The target is a glutaredoxin domain-containing protein from Verrucomicrobiota.

Target sequence: MNKPILYIKQGCPWCVEALAYFEQKQLQLNVVDVRTDPSKMNDLLEVSGQSKTPTLKNGDFVVADFDLEEFEEALSQNPIEAKKLGF

Starting nanobody, numbered sequentially along the chain: EVQLVESGGGVVQPGGSLRLSCAASGFTISGIVLYWYRQAAGIERELIASILANNGTAYVDSVKGRFTISRDNSENTMYLQMNSLRAEDTGLYYCATAMRLRGLKQIVWGQGTLVTVSS

A model of the two together, with the target as the first chain:
């Protein structure tokens, strides 16, 4: 129902790559910059148990601290979640 | 050995131009996302421009329209053309790329090149 959340930090290269990838896939996201808003860092910690970015949340599905290779592996191992995201 | 080496910094008057170069060695820049950062005194390093594998570019608002990132794969070199320079553009300029080296995600940084815009 709700759009997936992508937690990022401004200036993070892997976040730049992730945003470009999701834009090309036409995935609509709620993008949250945890560097500029400390309350959003608390959300990231609660969701994923860690503070690194990029981290994607879609419902109960969480892929933390990923590069694109790690993200695609997570999707390949979770085909129902991949389908929910439109992959 | 993987290296990035910046050059082209210097002292310039407001309104002037400089072209920075970032020469890569130990790897090929083709198909890799490359970045320019800058660091003013007392401030954290700021990402200012990026160039994607498909040559798509992005800029922060403070440099958009004035700075142009580009690459020349045949010279294995990235560039930053800086026009209409302002005093606030003064700082160290770094090129960078994200790589996985020995299984660890790392940022490869150059040493930086100093740009001073003084009136």
């Amino acid at each position: 129902m709700n759009k997936p959340i992508l937690y990022i930090k401004q200036g993070c290269p892997w976040c730049v790559e992730a945003l470009a990838y999701f834009e090309q896939k036409q995935l609509q996201l709620n993008v949250v910059d945890v560097r500029t808003d400390p309350s959003k860092m608390n959300d990231l910690l609660e969701v994923s148990g860690q503070s690194k970015t990029p981290t994607l949340k879609n419902g109960d599905f969480v892929v933390a601290d990923f590069d694109l290779e790690e993200f695609e592996e997570a999707l390949s191992q979770n085909p129902i979640e991949a389908k929910k995201l439109g992959f | 050995e993987v290296q990035l080496v910046e050059s082209g910094g210097g002292v310039v008057q407001p309104g002037g131009s400089l072209r920075l170069s970032c020469a890569a060695s130990g790897f090929t820049i083709s198909g890799i996302v490359l970045y320019w950062y800058r660091q003013a005194a007392g401030i954290e390093r700021e990402l200012i421009a990026s160039i994607l594998a498909n040559n798509g570019t992005a800029y922060v608002d403070s440099v958009k329209g004035r700075f142009t990132i580009s690459r020349d794969n045949s010279e294995n070199t990235m560039y930053l053309q800086m026009n209409s320079l302002r005093a606030e553009d003064t700082g160290l300029y770094y090129c960078a790329t994200a790589m996985r080296l020995r299984g660890l995600k790392q940022i490869v940084w150059g040493q930086g090149t100093l740009v001073t815009v003084s009136s």

All structures and outcomes here are predictions, and none rests on a binding measurement.

What follows from Y35N/R100L? In the starting binder, Tyr35 of CDR1 packs against target Pro13 and Val16 and hydrogen-bonds to the Pro13 backbone, while Arg100 of CDR3 forms salt bridges with target Asp67 and Glu70.

Result: The variant ranks lower, so the start remains the working design. It cannot be placed reliably on the target. Losing the ring, the charge or both may be responsible.

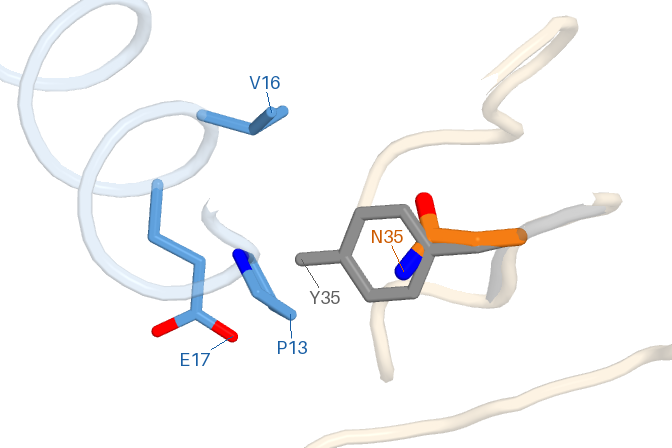
Y35N is laid onto the earlier pose, with the old side chain gray, the new one orange, and target Pro13, Val16 and Glu17 blue. Throughout, dashed lines are the polar contacts of just the one model drawn; the text counts only contacts that most of the models share.

How does A58I/Q106E fare? Binder Ala58 in CDR2 has no lasting target contact, and Gln106 in CDR3 only grazes target Trp14.

Result: It ranks far higher and becomes the working design. Ile58 brushes target Val16, and Glu106 still only grazes Trp14. These faint contacts do not explain the gain or show which substitution supplies it.

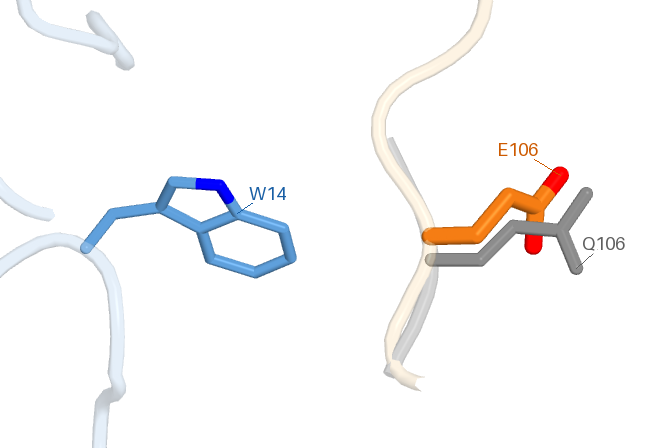
Q106E is shown beside target Trp14.

What does I58N do, putting a polar amide where the binder's Ile58 brushes target Val16?

Result: The ranking is about level, and Ile58 stays. Asn58 makes no persistent contact, so touching Val16 seems dispensable. This points indirectly to Q106E as the source of the preceding gain.

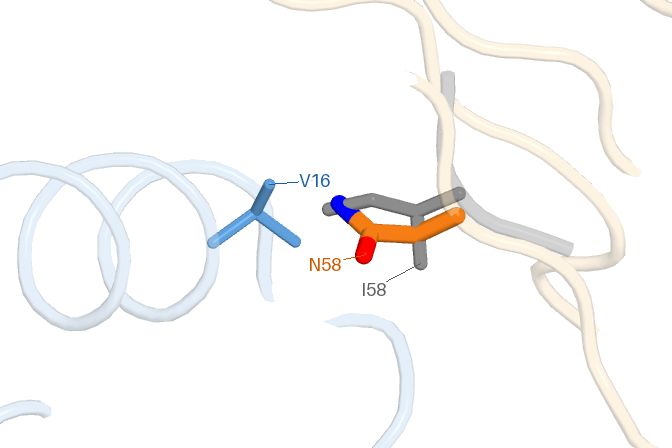
I58N is shown beside target Val16.

What is expected of A98T/R100Y? In the working design's CDR3, Ala98 rests against target Pro13 and Trp14, and Arg100 now pairs with target Asp67, Glu69 and Glu70.

Result: The pair is expected to hurt greatly, and no dependable pose emerges. Tyrosine cannot form salt bridges, and branched threonine may crowd the target's rings, but the two effects are not separated.

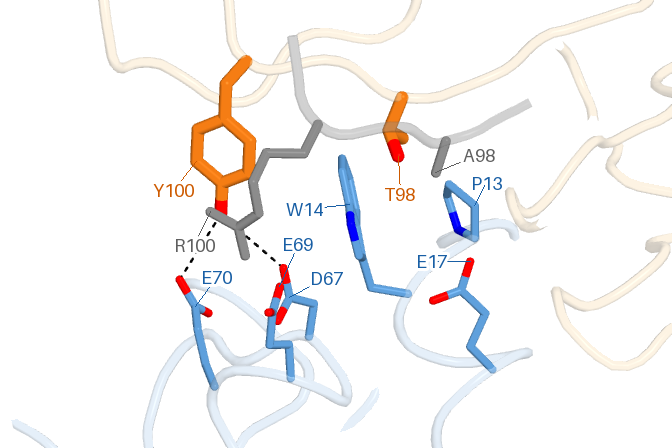
A98T/R100Y appears with target Pro13, Trp14, Asp67, Glu69 and Glu70.

And A98Y/R100Y, with tyrosine replacing both the binder's alanine against target Pro13 and Trp14 and its arginine at the three acidic residues?

Result: This variant also ranks far lower, with its placement uncertain. A ring may not fit where a methyl group sat, though the lost charge could suffice to explain the drop.

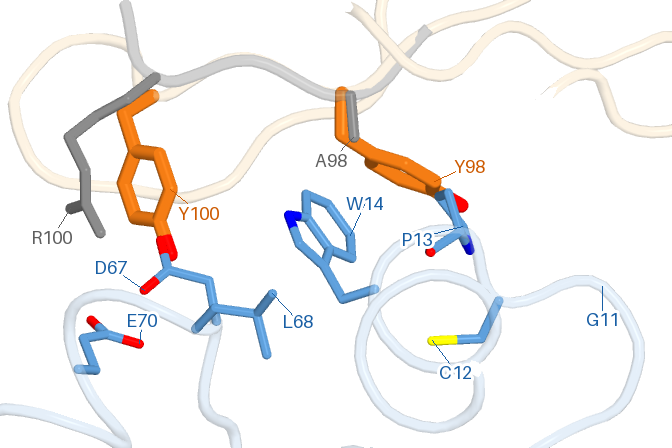
A98Y/R100Y is overlaid on the earlier pose near target Pro13, Trp14, Asp67 and Glu70.

What happens with R100I alone, which replaces the binder's partner for target Asp67, Glu69 and Glu70 with a branched hydrocarbon?

Result: On its own it is expected to hurt badly. No trustworthy pose is found, probably because isoleucine offers the clustered carboxylates neither a countercharge nor side-chain hydrogen bonds.

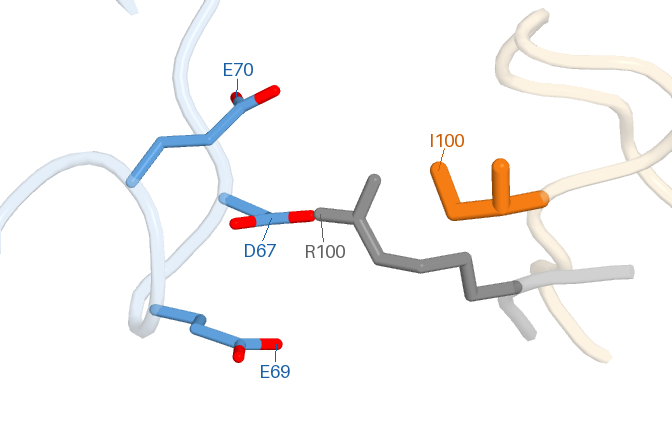
R100I appears with target Asp67, Glu69 and Glu70.

Where does Y35T rank? The binder's Tyr35 lies against target Pro13 and Val16 and hydrogen-bonds to the Pro13 backbone.

Result: Far lower than the working design. Thr35 just reaches Val16. Although threonine also has a hydroxyl, it appears too short to reach the backbone or cover the surface that the ring did.

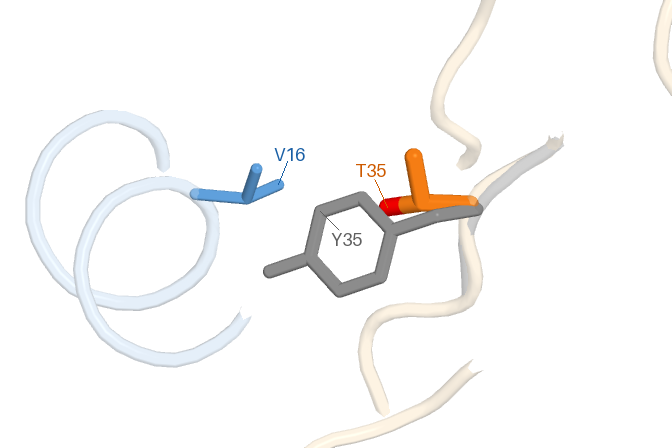
Y35T is shown near target Val16, with the old binder laid onto the new pose.

How does V33F compare, enlarging a binder CDR1 residue that sits against target Glu17?

Result: It ranks higher and is carried into the working design. Phe33 spans target Val16, Glu17 and Ala20. Broader coverage of this helix likely outweighs the loss of packing between binder Tyr37 and target Gly11.

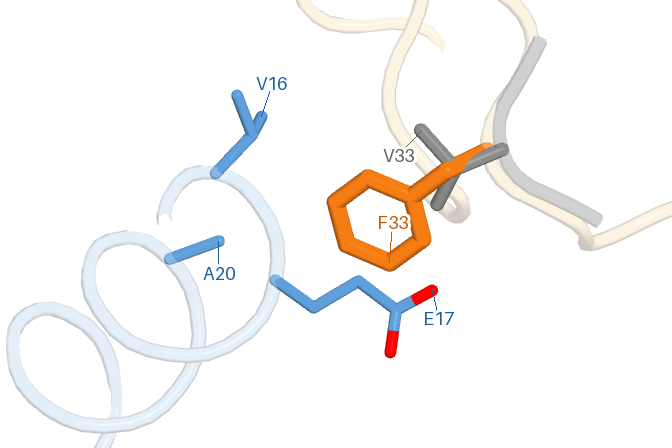
V33F appears with target Val16, Glu17 and Ala20.

What comes of I107L, which moves a methyl branch in a binder CDR3 residue nestled against target Pro13 and Trp14?

Result: The substitution is expected to hurt. Leu107 keeps Pro13 but loses Trp14, and binder Ala98 loses its contact with Pro13. A new hydrogen bond from binder Tyr35 to target Glu17 apparently fails to compensate, suggesting that shape matters here as well as hydrophobicity.

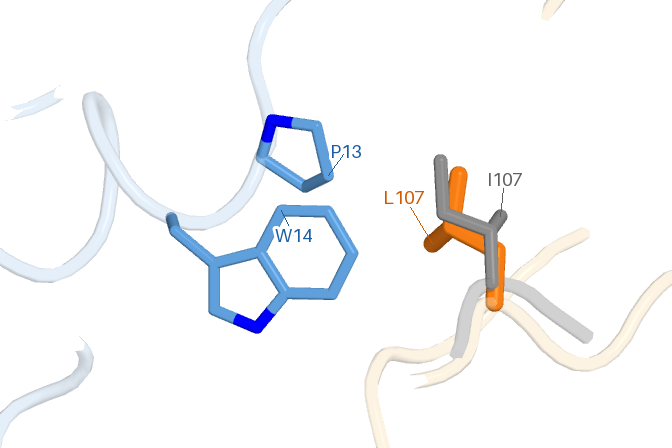
I107L is shown beside target Pro13 and Trp14.

What about R102Y, at a binder CDR3 arginine with no regular partner on the target?

Result: The ranking is essentially unchanged, and Arg102 is kept. Tyr102 finds no partner either, which fits a position outside the interface.

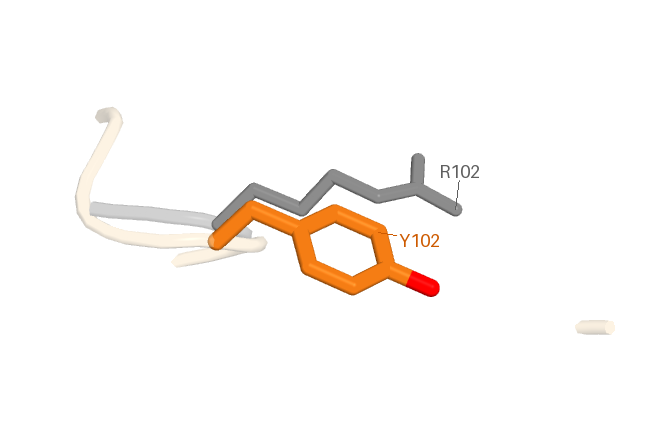
R102Y is shown with no target residue near enough to draw.

How does Y35V/K105R turn out? Binder Tyr35 engages target Pro13 and Val16. Lys105 in CDR3 lies along target Trp14, Asp67 and Glu70, forms salt bridges with Asp65 and Glu70, and hydrogen-bonds to the Asp65 backbone.

Result: The variant ranks far lower and has no well-defined placement. Losing Tyr35 could account for this, as Y35T suggests, so whether arginine can stand in for Lys105 remains open.

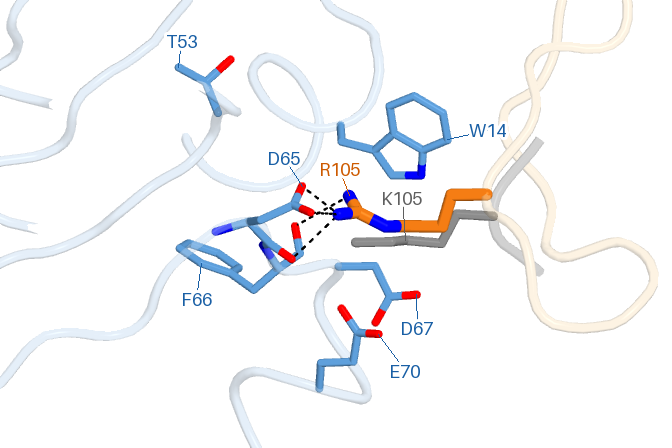
K105R appears with target Trp14, Asp65, Asp67 and Glu70.

What is the effect of R100S, leaving a small polar residue where the binder's arginine bridges to target Asp67, Glu69 and Glu70?

Result: It ranks lower. Ser100 holds no stable contact, again implicating the lost salt bridges. The drop is milder than with isoleucine, perhaps because serine better suits polar surroundings, though the working design has also gained Phe33 since then.

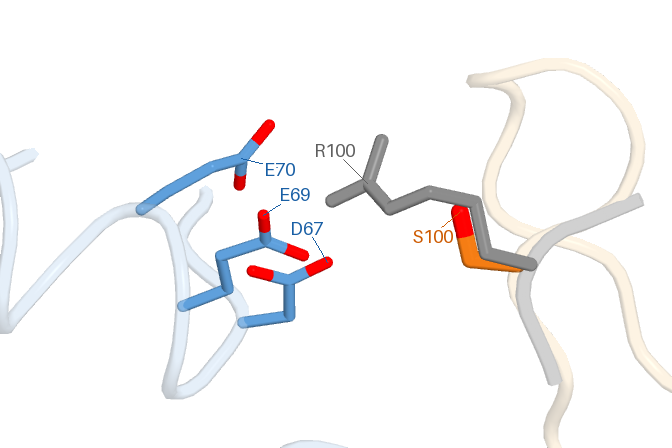
R100S is shown with target Asp67, Glu69 and Glu70.

Where does E106W land, exchanging the binder glutamate that skims target Trp14 for a large aromatic residue?

Result: It ranks far lower. Trp106 also only skims Trp14, while binder Tyr37 and Arg100 gain packing against target Gly11 and Asp67, respectively. The contacts leave the drop unexplained, but it adds to the case for Glu106.

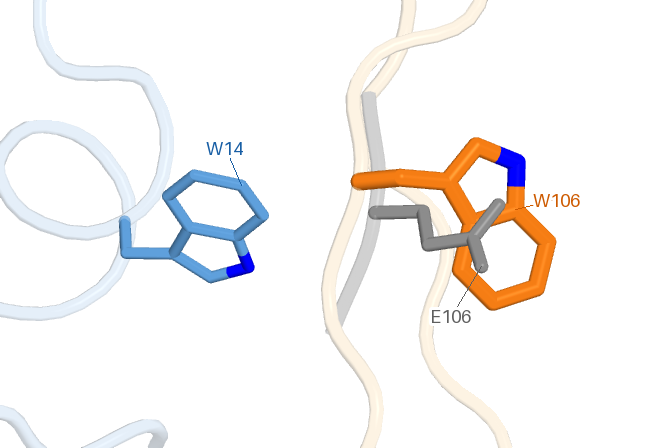
E106W is shown beside target Trp14.

What does F33L/I58L bring? Binder Phe33 covers target Val16, Glu17 and Ala20, and binder Ile58 lightly touches Val16.

Result: Together the substitutions are expected to hurt. Leu33 keeps Val16 and Glu17 but misses Ala20, which binder Leu52 now contacts, and Leu58 retains the light touch. Since position 58 tolerated asparagine, the smaller side chain at 33 is the likelier cause.

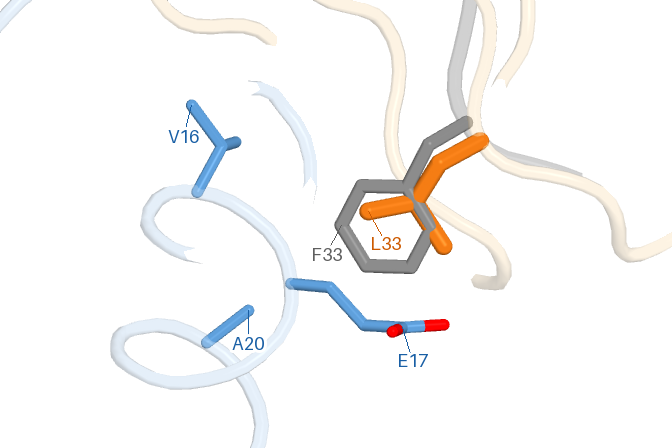
F33L appears with target Val16, Glu17 and Ala20.

How does F33R/Y35M fare, replacing two binder rings, one on target Val16, Glu17 and Ala20 and the other on target Pro13 and Val16?

Result: It ranks far lower, and the binder shifts. Arg33 forms salt bridges with target Glu17 and Asp67 and touches Glu69, while Met35 hardly reaches Glu17. Framework Tyr37 and Leu47 leave target Gly11 for the helix, and binder Ala98 loses target Pro13. The new charge pairs seem a poor substitute for the aromatic fit.

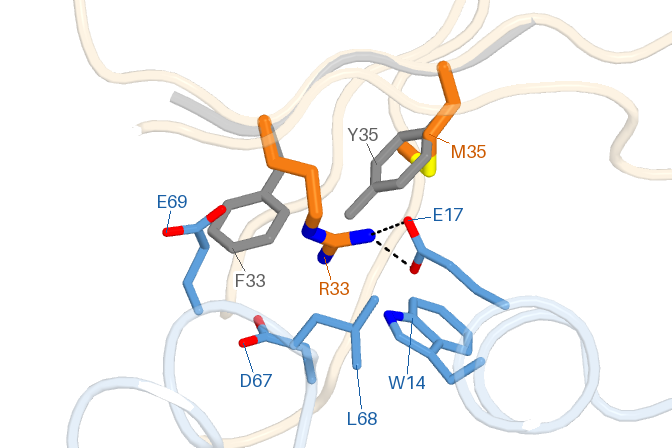
F33R/Y35M is shown near target Trp14, Glu17, Asp67 and Glu69, with the old binder laid onto the new pose.

What follows from K105D, reversing the charge of the binder lysine that contacts target Trp14, Asp65, Asp67 and Glu70?

Result: This is expected to hurt severely, and the binding geometry becomes uncertain. Aspartate is probably repelled by the acidic patch, and it lacks lysine's long chain for lying against Trp14.

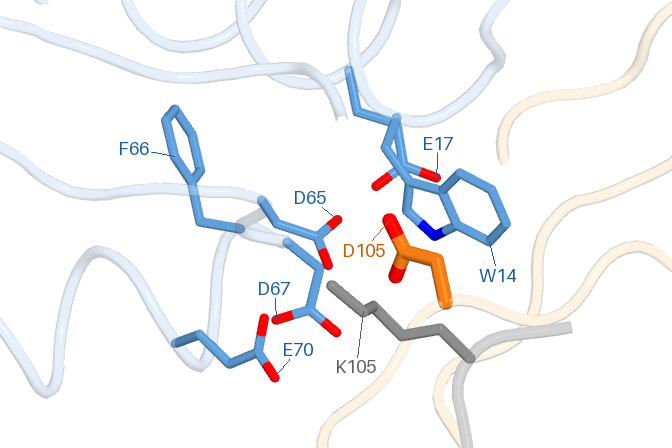
K105D is overlaid on the earlier pose near target Trp14, Asp65, Asp67 and Glu70.

What of A98Y/K105F, placing rings where binder Ala98 meets target Pro13 and Trp14 and binder Lys105 meets Trp14 and the acidic patch?

Result: The pair ranks far lower, with no reliable pose. Crowding at 98 and lost salt bridges at 105 are both plausible, but neither is isolated.

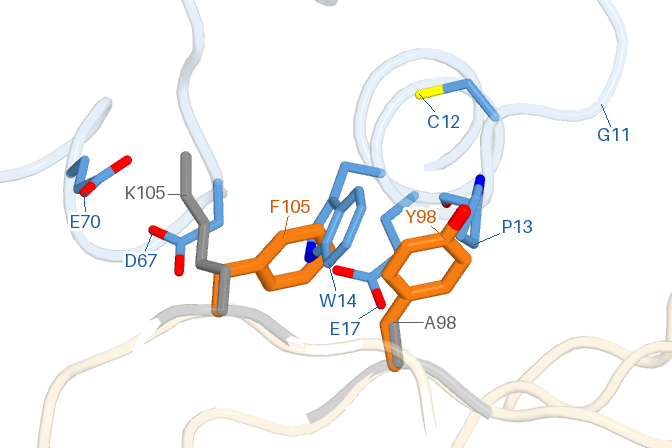
A98Y/K105F is overlaid on the earlier pose near target Pro13, Trp14, Asp67 and Glu70.

The best design overall carries V33F/A58I/Q106E, ranks far higher than the start and has a confidently predicted interface. Its sequence is: EVQLVESGGGVVQPGGSLRLSCAASGFTISGIFLYWYRQAAGIERELIASILANNGTIYVDSVKGRFTISRDNSENTMYLQMNSLRAEDTGLYYCATAMRLRGLKEIVWGQGTLVTVSS

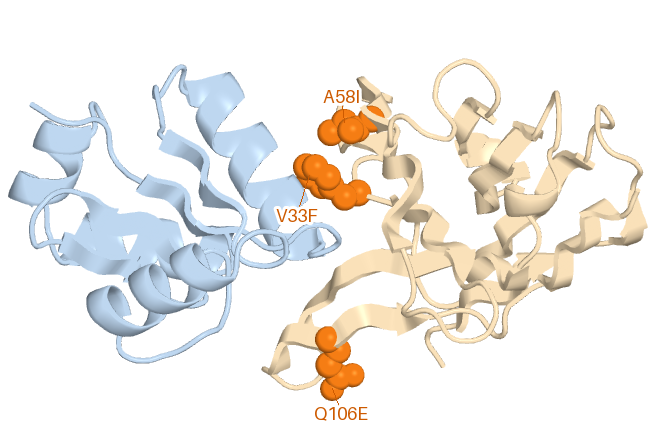
The final complex has the target in pale blue and the binder in pale orange, with side chains that differ from the start as orange spheres.

Against this target, the predictions favor aromatic residues in CDR1: phenylalanine at 33 across target Val16, Glu17 and Ala20, and tyrosine at 35 against Pro13 and Val16, bonded to the Pro13 backbone. In CDR3 they favor long, positively charged Arg100 and Lys105 facing target Asp65, Asp67, Glu69 and Glu70, with Ile107 against Pro13 and Trp14. Small Ala98 probably suits those same two rings, although it is never varied alone. Binder Glu106 is favored for reasons the contacts do not reveal.

The framework adds contacts that no variant tests directly: Tyr37 and Leu47 at target Gly11, and a salt bridge from Glu44 to target Arg35. Binder positions 58 and 102 appear tolerant. The predictions argue against giving up the rings at 33 and 35, removing the charge at 100, reversing it at 105, putting tryptophan at 106 or moving the branch at 107.